# Two helices on a sugar epimerase/dehydratase: questions about a designed interface

The target is a nucleoside-diphosphate sugar epimerase/dehydratase from *Fusobacterium*.

Target sequence: MKNILIIGAGYAGKAVAAGIIEDKIQYNVAGFLDNDDFKVGKKFLGIEVKDKSTNLEKFLKSNKVDICVIASISISKQDLEKLIKILNLNKIEIKIIPNMSQLMMSKNFFLQVKDFEIEDLLGREVV

Starting binder, the first baseline: SEEEQERALRRFEREYKRIDRIYIREADRIERSDKGEEEKARLNLENYRREVEEAVKLLKRILRQ

Modelled complex:
Amino acid sequence: MKNILIIGAGYAGKAVAAGIIEDKIQYNVAGFLDNDDFKVGKKFLGIEVKDKSTNLEKFLKSNKVDICVIASISISKQDLEKLIKILNLNKIEIKIIPNMSQLMMSKNFFLQVKDFEIEDLLGREVV
Amino acid sequence: SEEEQERALRRFEREYKRIDRIYIREADRIERSDKGEEEKARLNLENYRREVEEAVKLLKRILRQ
């Protein structure tokens, strides 16, 4: 069973977690990471927000992760690049929310997650 | 347009924070209760569904229909 980490415990990250639970997908959700101090230590859908996203590298030293879903719609290009670099160095499969508009149009809020392409991500960041 | 969509998403993120706080507090109450795991799972999904309804209402207001 693969271990999945969700970066972002906001609207999009909760939708990913809910989809995994409701569809009984064969993933073990290792947790959320979110930079909101209010959320760290809280549980959503029985899944804990383990630490801030800025502590991703520290988290990976102590926790096995096979797949990471980047589910933050407001993440800066610079912060995204940092996360991707860390994940690539650890050979973790990266999935990114492809379009927030598509998420918001879905009644189920279950996301269609695509494999990561770094050029696609860089082309979508705000200058 | 793409610019209008991005502005709407940023506004949604700012205003969604209030909804997010309300529903994560309720999720915390469910987790701290002495209910069984099946009941907690059911309550957590119900709580999530209510949050989704509020988030959709917010998005509709932002998109101005």

Structures and outcomes alike are computed here, and no experiment has checked any of them.

## The ends of helix 2 and the middle of helix 1

Problem: Binder Leu59, near the end of helix 2, packs against the target's Met104. What does the substitution leucine 59 to phenylalanine do?

Solution: Predicted affinity increases, and this mutant becomes the baseline. Phe59 still packs on the target's Met104. Its larger nonpolar ring probably suits the methionine better than leucine does.

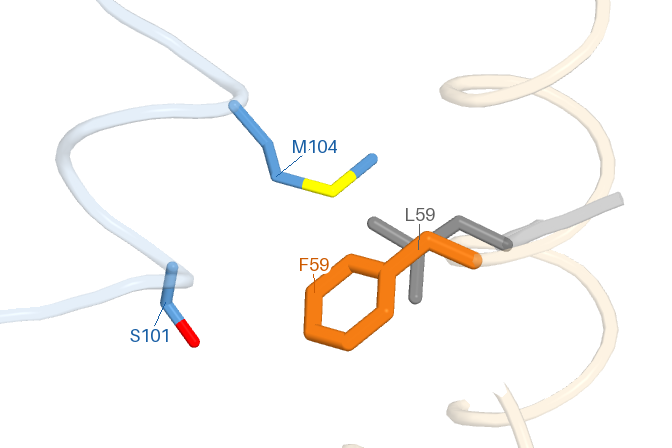
Leucine 59 to phenylalanine, with the old side chain gray, the new one orange, and the target's Ser101 and Met104 blue. Here and below, any dashes link polar atoms that lie close in one sampled model; the discussion ignores those that don't recur across predictions.

Problem: Near the start of helix 2, binder Leu45 rests against the target's Glu22. What follows from leucine 45 to lysine?

Solution: There is essentially no change in predicted affinity, so the baseline stays. Lys45 makes no steady contact with the target. The leucine's contact was probably worth little, and a charged lysine can sit comfortably in water.

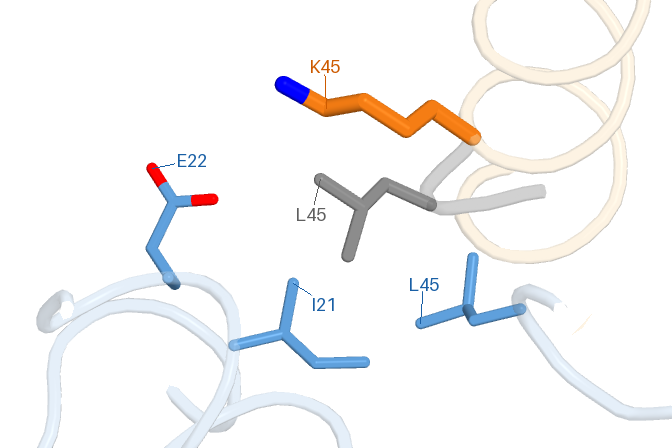
Leucine 45 to lysine, near the target's Ile21, Glu22 and Leu45.

Problem: Binder Ile24, mid-helix 1, packs on the target's Phe38, Lys39, Lys42 and Phe44. Val56, on helix 2, only grazes the target's Tyr11. What happens with isoleucine 24 to tryptophan and valine 56 to glutamine together?

Solution: This double mutant gains predicted affinity and is the new baseline. Trp24 spreads over the target's Ala9, Lys14, Phe32, Lys39, Lys42, Lys43, Phe44 and Val49, and its side chain hydrogen-bonds to the backbone of Ala9. Gln56 hydrogen-bonds to Tyr11 and to the backbone of Met104 and Ser106. A broad aromatic surface likely suits this mix of lysines and nonpolar residues, though the two substitutions are not separated.

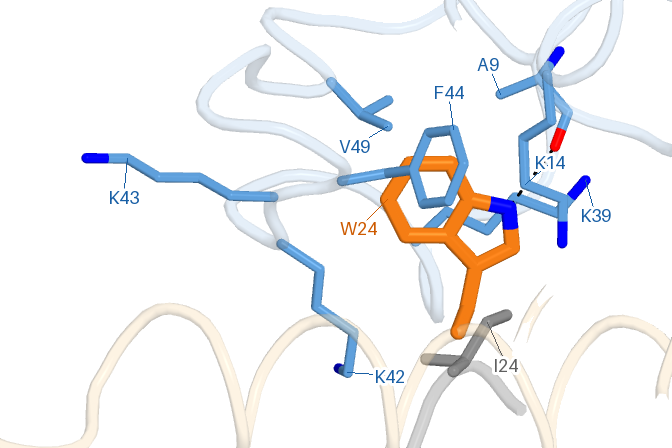
Isoleucine 24 to tryptophan, among the target's Ala9, Lys14, Lys39, Lys42, Lys43, Phe44 and Val49.

Problem: Binder Gln5, early in helix 1, packs on the target's Ser101. Would glutamine 5 to leucine improve that contact?

Solution: Predicted affinity barely moves, and the baseline is kept. Leu5 still packs on Ser101. A small polar serine probably offers a nonpolar side chain little to gain.

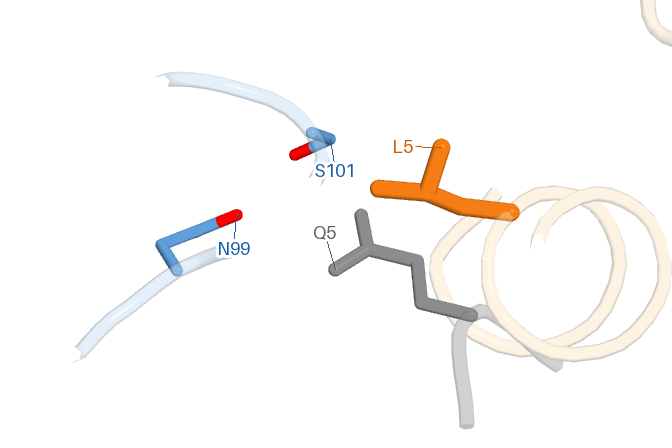
Glutamine 5 to leucine, beside the target's Asn99 and Ser101.

## The charged and aromatic face around Tyr11, Lys14 and Phe44

Problem: Binder Tyr16 packs on the target's Gly10 and Tyr11 and hydrogen-bonds to Tyr11's backbone. Arg49 packs on Phe109, and Glu51 forms a salt bridge with Lys14. What do tyrosine 16 to lysine, arginine 49 to tryptophan and glutamate 51 to tyrosine do together?

Solution: Predicted affinity decreases sharply, so the baseline stands. Lys16 lies near the target's Lys39, a like charge. Trp49 scarcely meets Phe109, while Tyr51 packs on Tyr11 and Lys14 and hydrogen-bonds to Tyr11's backbone. Added positive charge and a lost salt bridge, both facing lysines, may explain the drop, but no single substitution can be blamed.

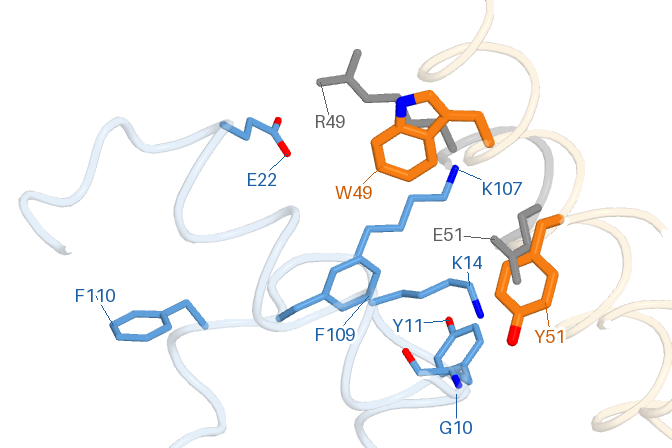
Glutamate 51 to tyrosine and arginine 49 to tryptophan, near the target's Gly10, Tyr11, Lys14, Glu22, Lys107, Phe109 and Phe110.

Problem: Baseline Trp24 covers the target surface from Ala9 to Val49. Binder Arg49 packs on the target's Phe109, and Phe59 on Ser101, Met104 and Met105. What if tryptophan 24 becomes serine, arginine 49 lysine and phenylalanine 59 leucine?

Solution: The mutant loses predicted affinity, and the baseline is unchanged. The binder shifts on the target. Ser24 keeps only Phe38 and Phe44, Lys49 pairs with Glu22, and Leu59 packs on Met104 and Phe109. Serine is probably too small to fill the tryptophan's place, although three substitutions share the result.

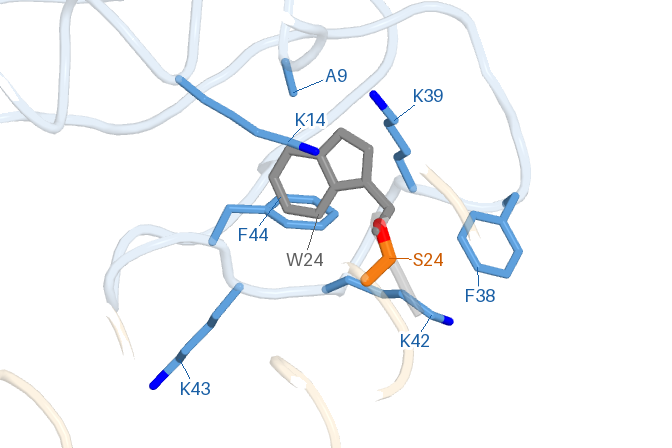
Tryptophan 24 to serine, among the target's Ala9, Lys14, Phe38, Lys39, Lys42, Lys43 and Phe44.

Problem: Tryptophan 24 to serine returns, now with asparagine 44 to leucine. Binder Asn44, at the start of helix 2, packs on the target's Phe44 and Leu45. How does this pair fare?

Solution: Predicted affinity decreases by a wide margin; the baseline holds. The pose shifts again, Ser24 reaches only the target's Phe38, and Leu44 hardly meets Leu45. Loss of the large aromatic surface is again a likely factor, with leucine 44's share unknown.

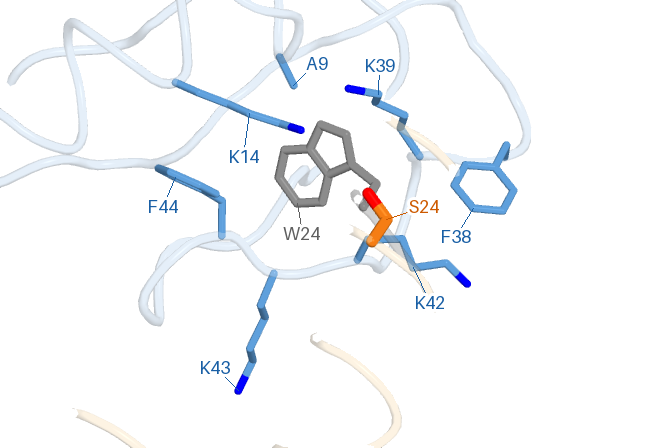
Tryptophan 24 to serine in the second serine mutant, with the target's Ala9, Lys14, Phe38, Lys39, Lys42, Lys43 and Phe44.

Problem: Binder Arg32, at the far end of helix 1, only skims the target's Gly41. Does arginine 32 to valine matter?

Solution: Predicted affinity stays about level, leaving the baseline in place. Val32 has no steady target contact. The position probably lies too far from the target for its side chain to count much.

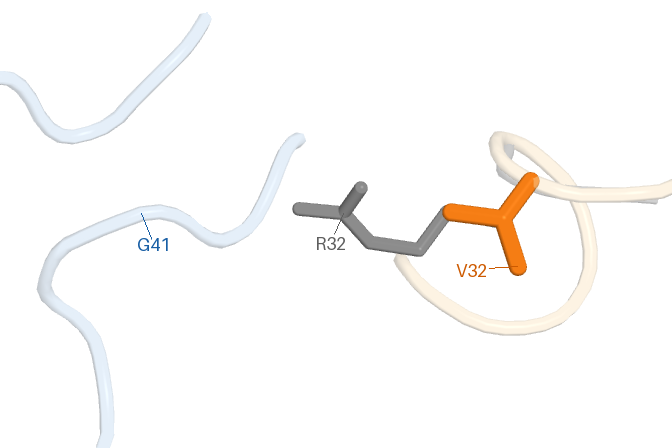
Arginine 32 to valine, near the target's Gly41.

Problem: Binder Glu51 bridges to the target's Lys14, and Phe59 packs on Ser101, Met104 and Met105. What do glutamate 51 to glutamine and phenylalanine 59 to tryptophan do?

Solution: Little changes in predicted affinity, and the baseline remains. Gln51 hydrogen-bonds to Lys14, while Trp59 packs on Met104 alone. A polar link to the lysine and an aromatic on the methionine both persist, which may be why the result is level.

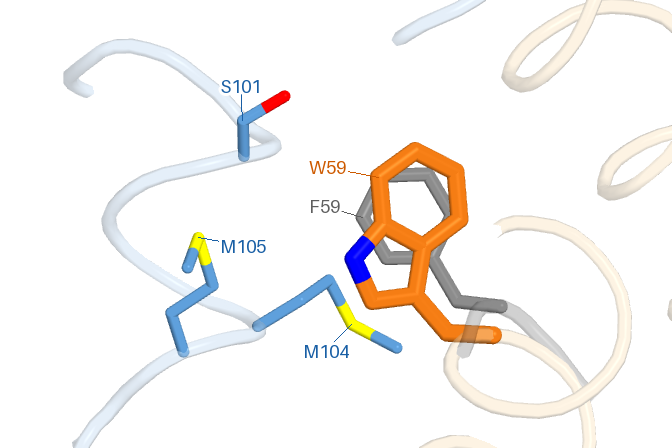
Phenylalanine 59 to tryptophan, with the target's Ser101, Met104 and Met105.

Problem: Binder Asn44 packs on the target's Phe44 and Leu45, and Lys60, near the end of helix 2, on Met105. What follows from asparagine 44 to phenylalanine with lysine 60 to proline?

Solution: Predicted affinity decreases, so the baseline carries on. Phe44 gains contact with the target's Lys43 and keeps Phe44 and Leu45, but Pro60 has no steady contact. Proline fits poorly within a helix, which may outweigh the added ring; the pair cannot be untangled.

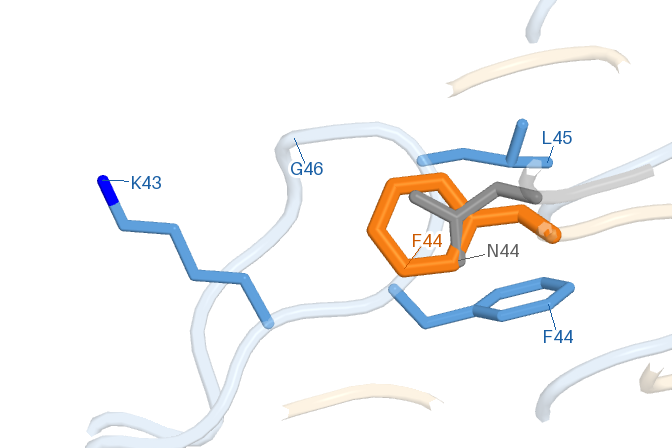
Asparagine 44 to phenylalanine, against the target's Lys43, Phe44, Leu45 and Gly46.

Problem: Could a slightly larger polar residue serve at position 24? This mutant combines tryptophan 24 to threonine, replacing the broad contact from the target's Ala9 to Val49, with phenylalanine 59 to leucine, which faces Ser101, Met104 and Met105.

Solution: It is predicted to bind less well than the baseline, which stays. Thr24 packs on Phe38, Lys42 and Phe44, and Leu59 on Met104. Both new side chains are smaller and cover less of the target, a plausible shared cause.

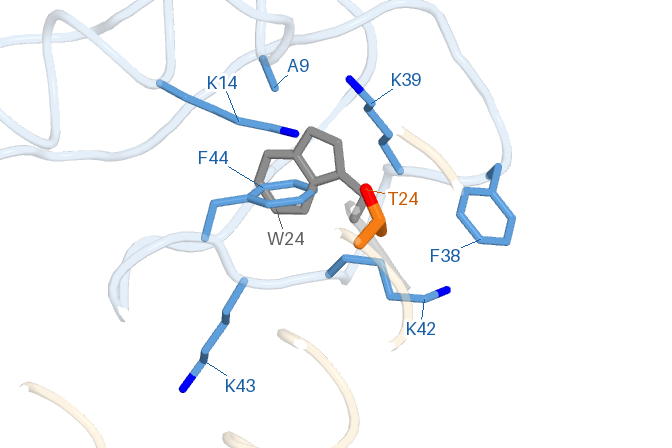
Tryptophan 24 to threonine, among the target's Ala9, Lys14, Phe38, Lys39, Lys42, Lys43 and Phe44.

Problem: Binder Ala27, on helix 1, packs on the target's Phe44; Ala41 grazes Leu45; Glu51 bridges to Lys14. What do alanine 27 to methionine, alanine 41 to glycine and glutamate 51 to lysine do?

Solution: Predicted affinity decreases, and the baseline is retained. Met27 only brushes Lys43 and Leu45, while Gly41 and Lys51 have no steady contact. Lysine at 51 would face the target's Lys14 with like charge, a likely contributor among three substitutions.

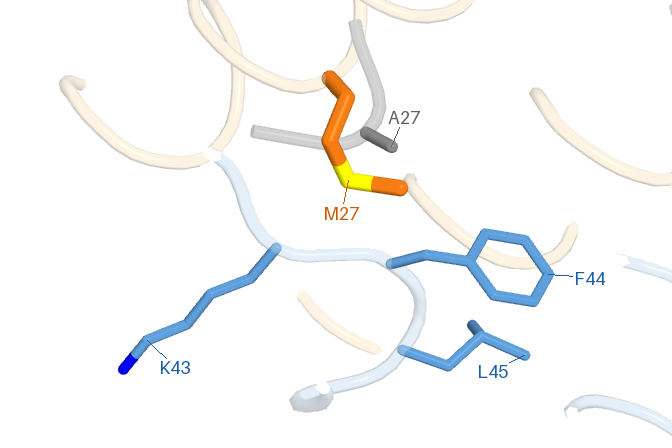
Alanine 27 to methionine, near the target's Lys43, Phe44 and Leu45.

Problem: Binder Arg21, on helix 1, forms a salt bridge with the target's Asp36 and packs on Phe38. Can arginine 21 to lysine replace it?

Solution: Predicted affinity is nearly unchanged; the baseline does not move. Lys21 still packs on Phe38 but loses the salt bridge, which therefore seems to contribute little here.

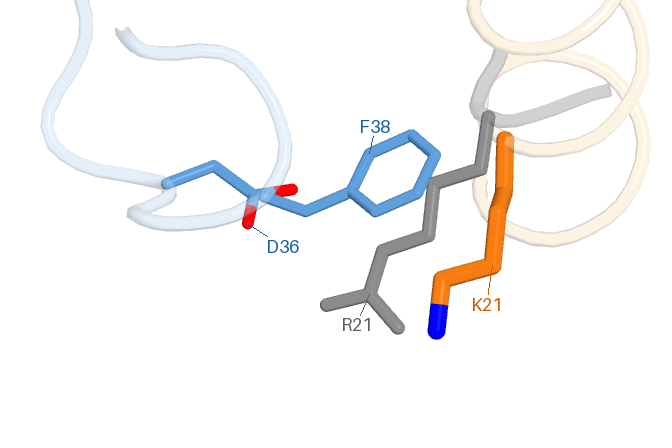
Arginine 21 to lysine, facing the target's Asp36 and Phe38.

## Helix 2 across from Tyr11, and the acidic side of helix 1

Problem: Binder Asn44 packs on the target's Phe44 and Leu45, Glu51 bridges to Lys14, and Val52 packs on Tyr11 and Phe109. What do asparagine 44 to glycine, glutamate 51 to aspartate and valine 52 to arginine do together?

Solution: Predicted affinity increases, making this mutant the baseline. Asp51 keeps the salt bridge with Lys14, while Gly44 and Arg52 touch the target only lightly. Elsewhere, binder Tyr16 hydrogen-bonds to Lys14 and Tyr23 packs on it. The direct contacts do not clearly explain the gain, nor show which substitution matters.

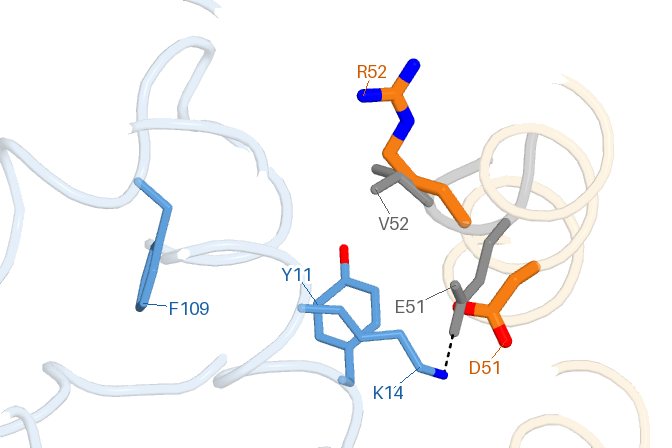
Valine 52 to arginine and glutamate 51 to aspartate, near the target's Tyr11, Lys14 and Phe109.

Problem: Binder Ala55, on helix 2, packs on the target's Tyr11. Does alanine 55 to methionine strengthen that contact?

Solution: On its own, this substitution lowers predicted affinity, and the baseline stays. Met55 still packs on Tyr11, but binder Leu9 loses Met100 and Phe12 loses Tyr11. The bulkier side chain probably crowds a tight spot.

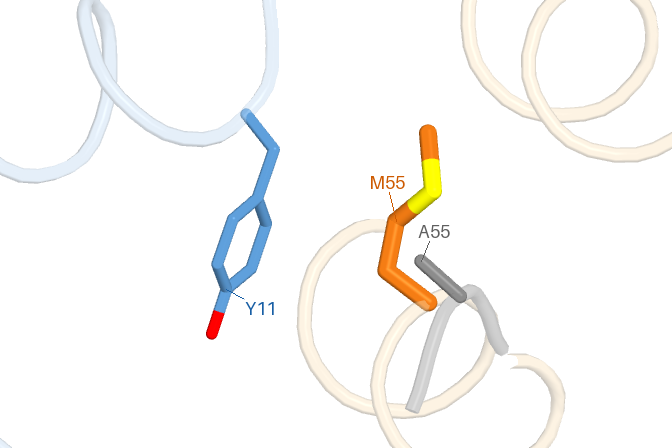
Alanine 55 to methionine at the target's Tyr11, with the old binder laid onto the new pose.

Problem: On helix 1, binder Glu13 packs on the target's Ile73 and Ser74, and Asp20 bridges to Lys14 and Lys39. Arg52, on helix 2, grazes Tyr11. What if glutamate 13 and aspartate 20 both become alanine, and arginine 52 serine?

Solution: Predicted affinity falls drastically, so the baseline is kept. The model no longer places the binder with confidence, leaving no new contacts to interpret. Losing negative charge opposite two lysines is a plausible cause, but the three substitutions are not separated.

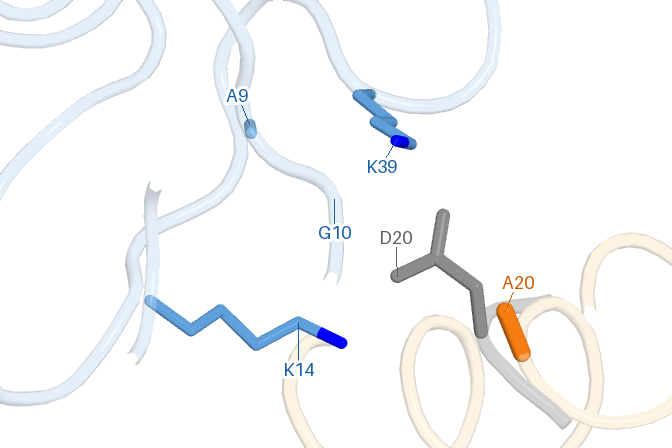
Aspartate 20 to alanine, near the target's Ala9, Gly10, Lys14 and Lys39, with the mutant laid onto the earlier design's pose.

Problem: Binder Arg21 bridges to the target's Asp36 and packs on Phe38, while Asp28 packs on Lys42. What do arginine 21 to isoleucine and aspartate 28 to tryptophan do?

Solution: Predicted affinity holds roughly steady, as does the baseline. Ile21 still packs on Phe38 and Trp28 on Lys42. These retained contacts may be enough to offset the lost charges.

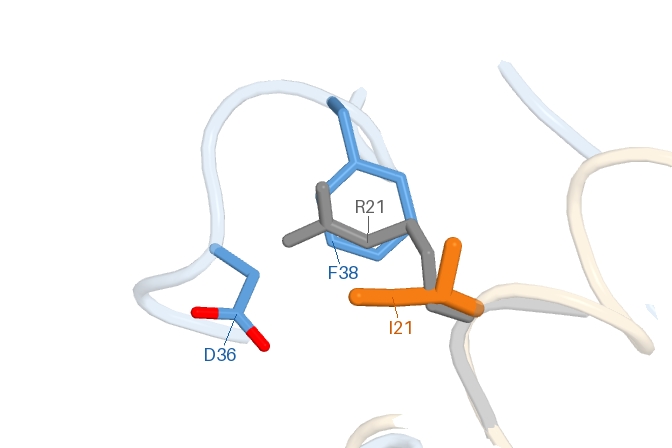
Arginine 21 to isoleucine, facing the target's Asp36 and Phe38.

Problem: Binder Tyr48, on helix 2, packs on the target's Lys14, Ala18 and Phe44, and Arg52 skims Tyr11. What happens with tyrosine 48 to isoleucine and arginine 52 to glutamate?

Solution: Predicted affinity decreases, and the baseline remains. Ile48 packs on Phe44 and Leu45 but leaves Lys14 and Ala18. Glu52 hydrogen-bonds to Tyr11 and packs on Phe110, yet the pose shifts. Isoleucine's smaller, nonaromatic side chain may cover this patch less well, though the substitutions come together.

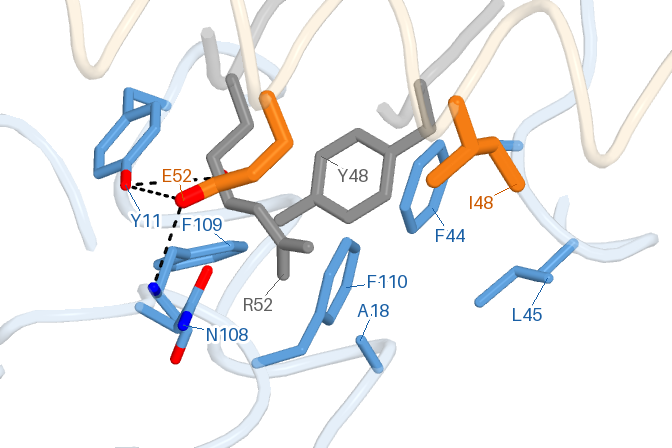
Tyrosine 48 to isoleucine and arginine 52 to glutamate, near the target's Tyr11, Ala18, Phe44, Leu45, Asn108, Phe109 and Phe110.

The overall best is the mutant with glycine 44, aspartate 51 and arginine 52, which also carries tryptophan 24, glutamine 56 and phenylalanine 59. Its predicted affinity is far higher than the starting design's.

Final binder: SEEEQERALRRFEREYKRIDRIYWREADRIERSDKGEEEKARLGLENYRRDREEAQKLFKRILRQ

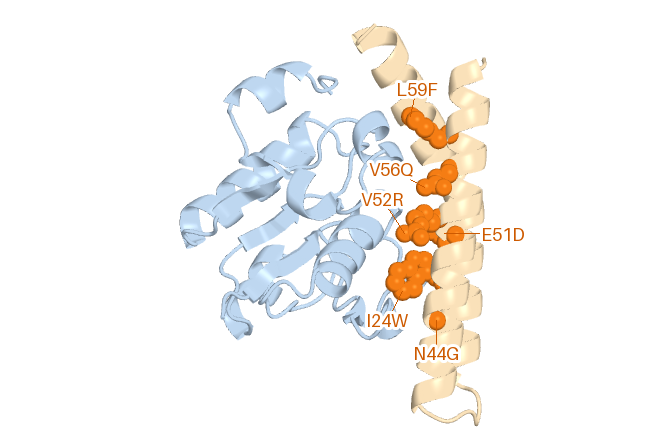
The whole final complex, with the target pale blue, the binder pale orange, and side chains that differ from the start shown as orange spheres.

## What this target wants from a binder

The predictions favor a large aromatic at binder position 24, spread over the target's lysines and Phe44. Every mutant with serine or threonine there does worse, though always alongside other substitutions. Position 59 favors an aromatic against Met104: phenylalanine alone improves on leucine, and tryptophan appears to be tolerated.

Facing Lys14 and Lys39, negative charge looks valuable at positions 20 and 51. At 51, glutamate, aspartate and perhaps glutamine serve, while lysine and tyrosine appear only in weaker combinations. Tyrosines at 16 and 48 also seem worth keeping, with the same caution. Position 55 should stay small.

Positions 5, 32 and 45 look permissive, as does 21, where the salt bridge to Asp36 seems dispensable. At 44, glycine is compatible with the best design, whereas leucine and phenylalanine occur only in losing combinations. What to avoid, then, is small polar residues at 24, extra positive charge facing the lysines, and added bulk at 55.